Biochemist: The target is a YdhG-like domain-containing protein from Pseudomonadota, and the starting design is a 93-residue minibinder.

Target: MTTPDSYMDGLKHPEKPLIEALCGVVRALDPQVVEIVKWNAPSFVYDGKDFATLHLRAKRGIGLILHTGVKAKDHSGFAPIDDPQGLLKWLAADRAMISFDSLETLKAGEAVLTAILRQWLTRL

Starting design: SEYERRYVEGVKRVIEALMEIAKKMGLSKEETVKEFIELRGSKYAGKLLEVLEKAEKEDLDDVVDEFFGDSDESINFFFDVANLLEELEARNQ

Predicted starting complex, target first:
Amino acid sequence: MTTPDSYMDGLKHPEKPLIEALCGVVRALDPQVVEIVKWNAPSFVYDGKDFATLHLRAKRGIGLILHTGVKAKDHSGFAPIDDPQGLLKWLAADRAMISFDSLETLKAGEAVLTAILRQWLTRL
Amino acid sequence: SEYERRYVEGVKRVIEALMEIAKKMGLSKEETVKEFIELRGSKYAGKLLEVLEKAEKEDLDDVVDEFFGDSDESINFFFDVANLLEELEARNQ
């Protein structure tokens, strides 16, 4: 079983510092957030529910895919996620991606990312 | 590149595991696609059926290259397939 630490130790990726920083932001959301390795990428679980997974292709920077785990959720009763800067790229009703192309961009957007992620957690 | 190879290997593992669990549960390809539709909807149902049919006959690297690129649609399809795998694994415990 690959642990997050052993995965990161073996990772040879040009954007490794960005990946590490992004994982740090997600881990810091809540003490109940657990990092795992899933689908050959860092992944995150909250209250037993998968909610975020990194997409590590360098072509488009580093992506964080937000999802609600296995079963599609009916979002008709939820307020829309407050995303005034349009960082979310919606892939499905219950799945979106946010991408970062540099450590500097992540650091500048950390508060906005955290606010989006906290809203996402309420919809799990 | 090394990280592109890791992505392809991850997708291959998901497809292989899905076929294995479906076989263990006695599901036909058509029944597997029906479960997929119930879980994630019909948008990619035809694509999943093609993947399952070709994965029995062809090199899995070729199947991944054909159906699982880096487009938003391919990423979305992959996550739907991975969700099906997790659902079936949970049921079989």
């Amino acid at each position: 079983m690959t642990t997050p630490d052993s995965y990161m130790d073996g990772l040879k990726h040009p954007e490794k510092p960005l990946i590490e920083a992004l994982c740090g932001v997600v881990r810091a959301l809540d003490p109940q957030v657990v990092e795992i390795v899933k689908w050959n990428a860092p992944s995150f679980v909250y209250d037993g529910k998968d909610f975020a997974t990194l997409h590590l292709r360098a072509k488009r920077g580093i992506g964080l895919i937000l999802h609600t785990g296995v079963k599609a959720k009916d979002h008709s009763g939820f307020a829309p996620i407050d995303d005034p800067q349009g960082l979310l790229k919606w892939l499905a009703a219950d799945r979106a991606m946010i991408s970062f192309d540099s450590l500097e961009t992540l650091k500048a957007g950390e508060a906005v990312l955290t606010a989006i992620l906290r809203q996402w957690l309420t919809r799990l | 590149s090394e990280y592109e190879r890791r992505y392809v290997e991850g997708v291959k593992r998901v497809i292989e595991a899905l076929m294995e669990i479906a076989k263990k549960m006695g599901l036909s390809k058509e029944e597997t696609v029906k479960e997929f539709i119930e879980l994630r909807g019909s948008k990619y149902a035809g694509k999943l059926l093609e993947v399952l049919e070709k994965a029995e006959k062809e090199d899995l690297d070729d199947v991944v290259d054909e159906f699982f690129g880096d487009s938003d649609e391919s990423i979305n399809f992959f996550f739907d397939v991975a969700n099906l795998l997790e659902e079936l694994e949970a049921r079989n415990q």

How does the binder sit?

Structural biologist: Its helix 5 lies across target W39 and a strand surface that includes H55, H67, L91 and R95. Helix 1 reaches the target loops around H13, N40 and R57, while helix 2 meets target V70 and D94. All structures and binding outcomes here are computed, not measured.

Biochemist: Give me a call on N76->Y: keep, cut, or indifferent?

Structural biologist: Cut; predicted binding worsens. In helix 5, N76 hydrogen-bonds to the backbone of target L91 and to R95. Tyrosine rests against target I65, L91 and R95 but loses those bonds, and the extra bulk apparently cannot compensate. The starting design remains the reference, our best so far.

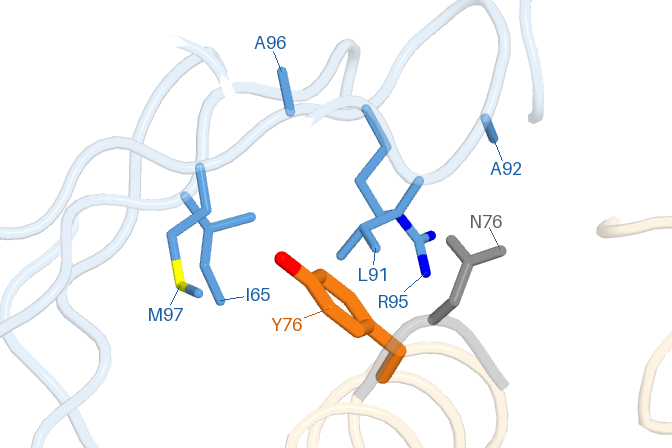
N76->Y near target I65, L91 and R95, with the old side chain gray, the new one orange and target residues blue. Only one of the repeated predictions is pictured each time, with dashes for its possible hydrogen bonds; only those that persist from model to model count as bonds in the text.

Biochemist: Quick check on D72->L: gain, loss, or wash?

Structural biologist: A predicted wash. Leucine at this helix 5 position keeps the aspartate's packing against target K89 and L91 but gives up the salt bridge to K89. That charge pair seems dispensable. Mutants that only tie are not carried forward.

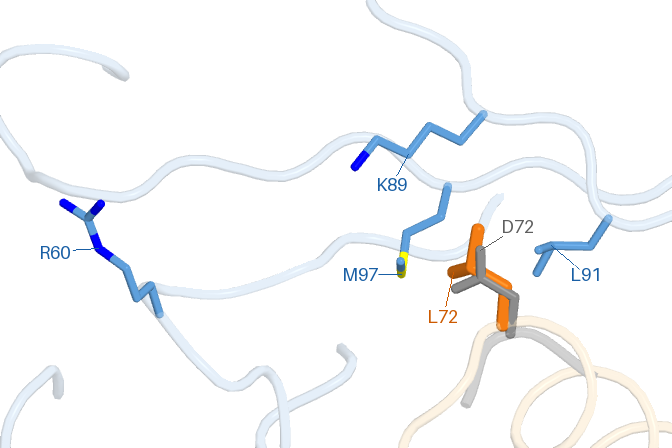
D72->L beside target K89 and L91.

Biochemist: Can R40->W be regarded as beneficial?

Structural biologist: No, it is computed to be inconsequential. R40, in helix 2, forms a salt bridge with target D94 but also sits near the positive R95. Tryptophan finds no lasting contact. Removing an attraction and a repulsion together may roughly cancel out.

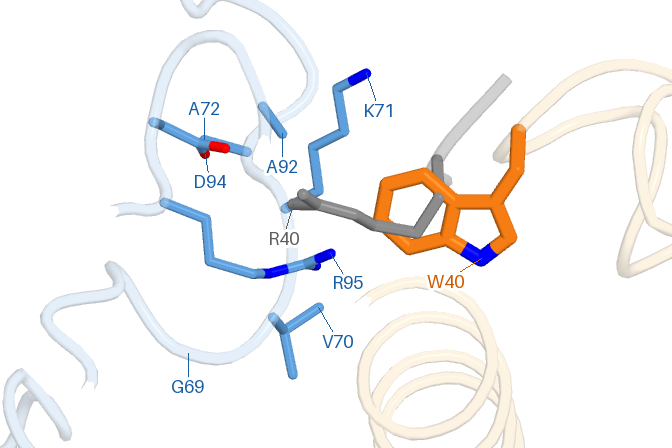
R40->W with target A72, D94 and R95.

Biochemist: Is R6->T a favourable substitution?

Structural biologist: Yes, favourable in the prediction. In helix 1, threonine loses the arginine's hydrogen bond to the target G10 backbone, keeps the bond from its own backbone to target N40, and settles against L56. Elsewhere, binder E4 gains a salt bridge to target R57, and binder V14 meets target W39, so the benefit may be indirect. This mutant becomes the reference.

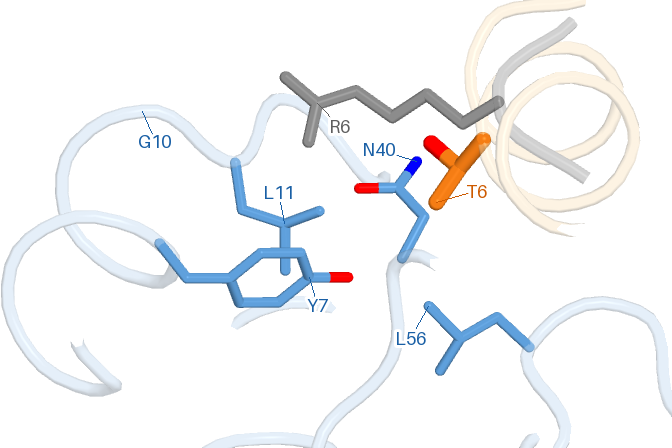
R6->T among target G10, N40 and L56.

Biochemist: How does N83->D stack up against the reference?

Structural biologist: Roughly level on predicted binding. N83, in helix 5, touches target V70 and hydrogen-bonds to R95 and the G69 backbone. Aspartate exchanges all that for a salt bridge with R95, apparently an even trade.

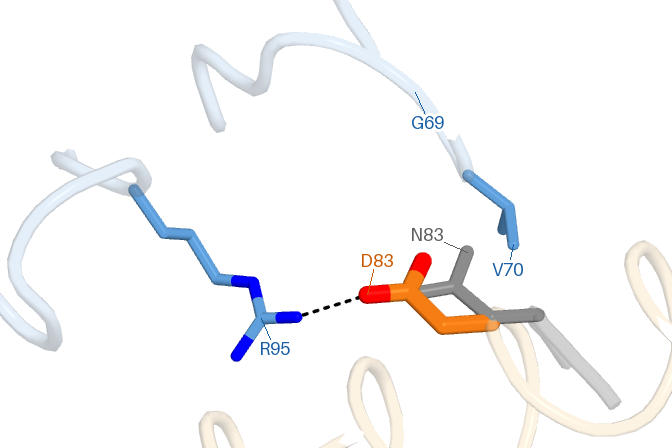
N83->D near target G69, V70 and R95.

Biochemist: Is the R13->Q mutant a better binder than the reference?

Structural biologist: Yes, it is predicted to be better. The arginine in helix 1 simply leans on target N40, whereas glutamine hydrogen-bonds to that residue's backbone. A shorter, neutral amide may fit this loop more comfortably. The reference now carries R6->T + R13->Q.

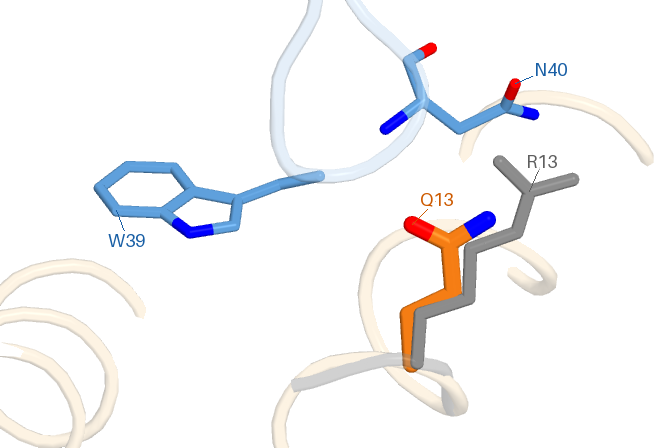
R13->Q beside target W39 and N40.

Biochemist: Your call on N83->L: keep, cut, or indifferent?

Structural biologist: Indifferent; modelled binding is flat. In this reference, N83 only touches target V70. Leucine covers both G69 and V70, but the added nonpolar contact brings no evident reward.

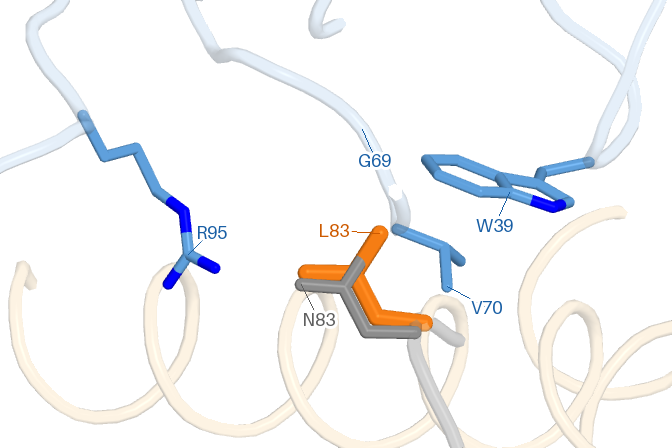
N83->L with target G69 and V70.

Biochemist: And I75->W: gain, loss, or wash?

Structural biologist: A predicted loss. I75, in helix 5, nestles among target H55, L91 and M97. Tryptophan stays against H55, hydrogen-bonds to it and reaches I65, but leaves L91 and M97. The compact, branched side chain probably fits that nonpolar patch better than a broad ring, so isoleucine stays.

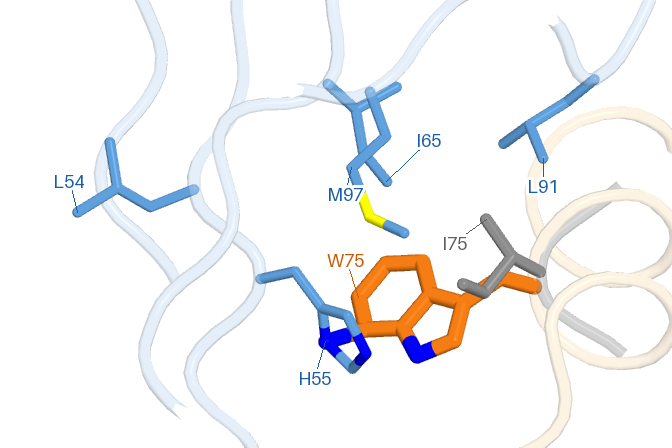
I75->W among target H55, I65, L91 and M97.

Biochemist: Is N76->A beneficial for engaging the target?

Structural biologist: No, it is expected to be detrimental. Alanine only grazes target L91 and R95 and loses the asparagine's hydrogen bonds to them. Binder T6 and Q13 also lose their bonds to target N40. Since both a small and a large replacement fare worse, the amide's bonding is probably what matters. N76 stays.

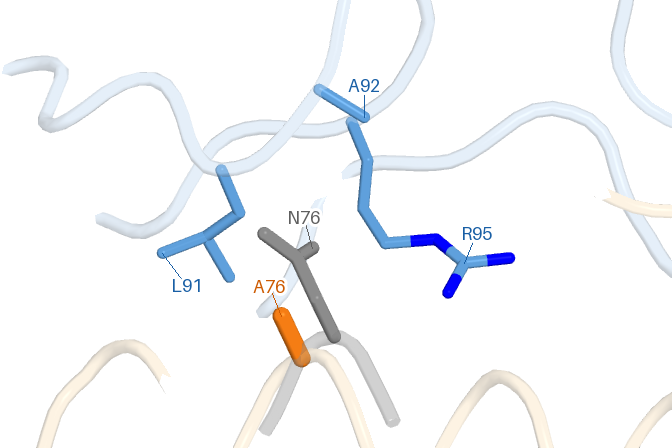
N76->A near target L91, A92 and R95.

Biochemist: Would A82->R be a favourable substitution?

Structural biologist: Yes, the prediction is favourable. Alanine at this helix 5 position contacts only target W39. Arginine keeps that contact and extends to a salt bridge with target D50 and hydrogen bonds with S43 and T53, which plausibly outweigh the nearby positive charge of K38. Packing around W39 also shifts: binder Q13, A17 and L85 gain contact as F78 and F79 lose it. The reference becomes R6->T + R13->Q + A82->R.

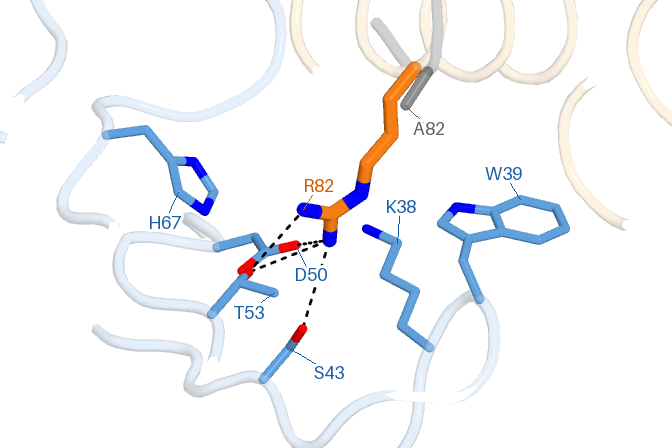
A82->R with target K38, W39, S43, D50 and T53.

Biochemist: How does N83->E compare with that reference?

Structural biologist: About level, as modelled. Here N83 touches target V70 and hydrogen-bonds to its backbone. Glutamate instead pairs with target R95 but approaches the negative D94, which may offset the attraction. Like aspartate and leucine, it changes the contacts without changing the outcome.

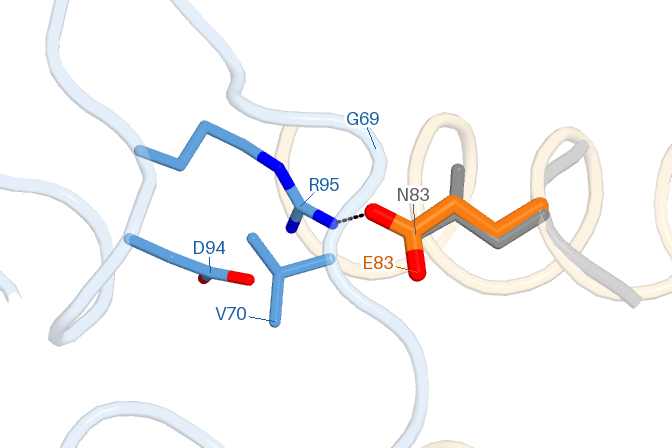
N83->E near target V70, D94 and R95.

Biochemist: Does E9->S make a better binder?

Structural biologist: No, it is predicted to be on par. Either side chain at this helix 1 position merely brushes target N40, so little is at stake. Binder Q13 loses its bond to the N40 backbone at no apparent cost, which suggests that this bond alone may not explain glutamine's advantage.

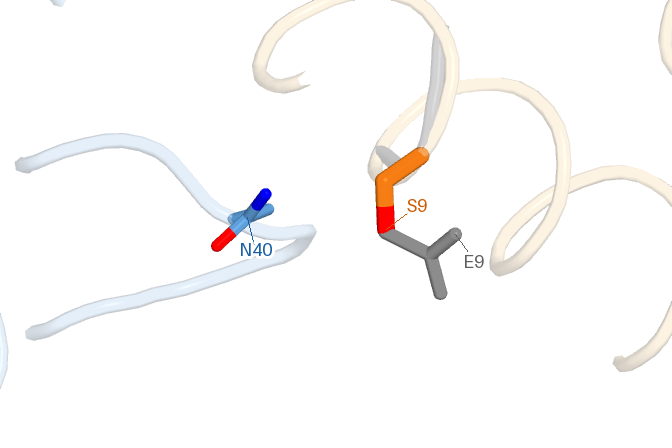
E9->S beside target N40.

Biochemist: Keep, cut, or indifferent on E87->A?

Structural biologist: Indifferent; computed binding holds steady. E87, in helix 5, skims target V70 and K71, and alanine skims only V70. The position seems too peripheral for its charge to matter much.

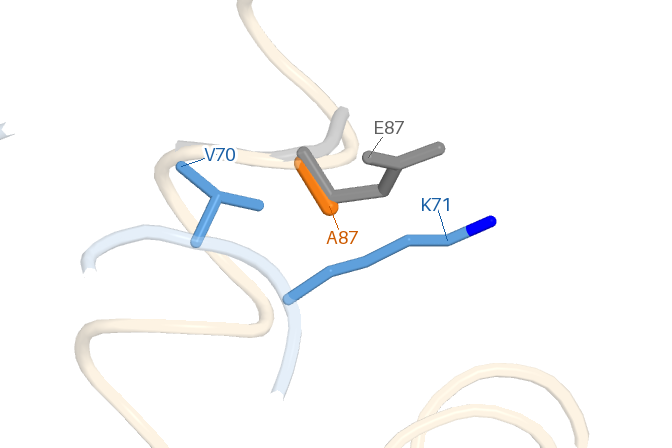
E87->A near target V70 and K71.

Biochemist: What about T6->R: gain, loss, or wash?

Structural biologist: A predicted gain. Threonine here offers only its backbone hydrogen bond to target N40. Arginine retains that, bonds to the backbones of target Y7 and G10, and lies against target Y7 and L11. Binder E2 also gains a bond to the target K12 backbone, while binder Q13 and R82 lose theirs to target N40 and S43, respectively. This mutant becomes the reference.

Biochemist: That restores the starting residue. How can both directions help?

Structural biologist: The background differs, since the binder now has Q13 and R82. They may seat helix 1 so that arginine fits better, but the contacts don't settle the question.

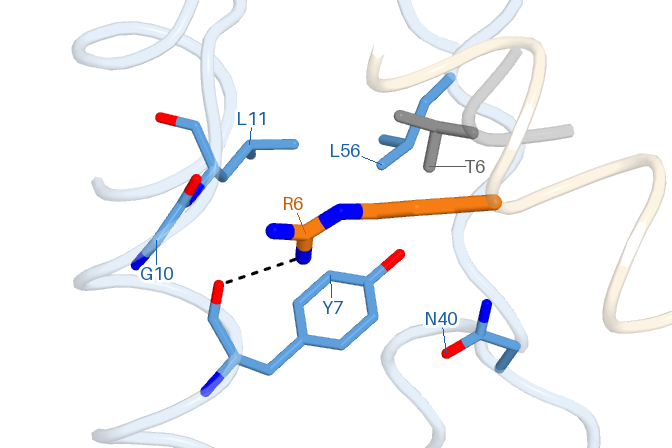
T6->R among target Y7, G10, L11 and N40.

Biochemist: Where does E2->D stand against the reference?

Structural biologist: Roughly level in the prediction. At the start of helix 1, both acids touch target K12 and hydrogen-bond to its backbone, so the shorter one appears to serve equally well.

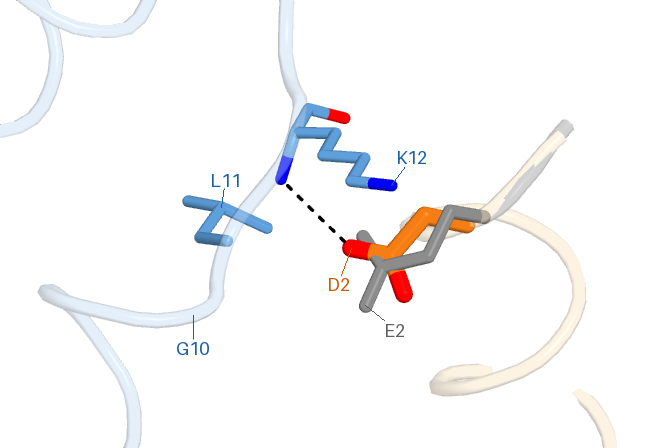
E2->D beside target G10, L11 and K12.

Biochemist: Is the E4->Q mutant a better binder than the reference?

Structural biologist: No, their expected binding is on par. E4, in helix 1, has only a glancing contact with target R57 in this reference, and glutamine has no consistent partner. There seems to be little for the lost charge to disrupt.

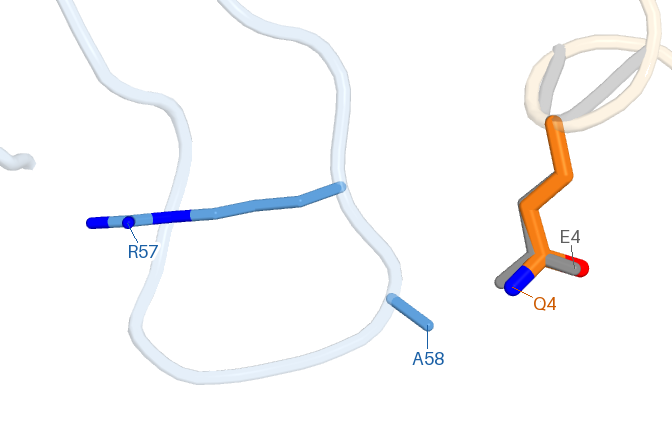
E4->Q near target R57 and A58.

Biochemist: Which design comes out best overall?

Structural biologist: The one carrying R13->Q + A82->R, with arginine back at position 6. Its predicted binding is far better than the starting design's, and its interface is modelled with confidence.

Final design: SEYERRYVEGVKQVIEALMEIAKKMGLSKEETVKEFIELRGSKYAGKLLEVLEKAEKEDLDDVVDEFFGDSDESINFFFDVRNLLEELEARNQ

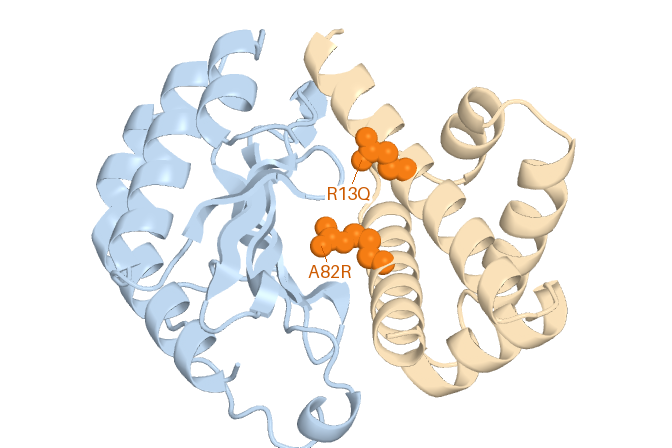
The whole final complex, with the target pale blue, the binder pale orange and the side chains that differ from the start as orange spheres.

Biochemist: So what does this target want from a binder?

Structural biologist: The predictions favour a helix 5 with asparagine at 76 to hydrogen-bond with target L91 and R95, a compact nonpolar residue such as isoleucine at 75 against target H55 and M97, and arginine at 82 to lie along target W39 and reach D50. Binder F79 covers the target's strands, and binder D80 and E86 pair with target R95 and K38, though no mutant tests these positions.

On helix 1, they favour glutamine over arginine at 13, where it joins binder V14, A17 and L85 around target W39. With Q13 and R82 present, arginine is preferred at 6, reaching the backbone of target Y7 and G10, but that preference depends on the background.

They argue against tyrosine or alanine at 76 and tryptophan at 75. The substitutions tried at binder positions 2, 4, 9, 40, 72, 83 and 87 make little predicted difference, even where they add or remove a salt bridge.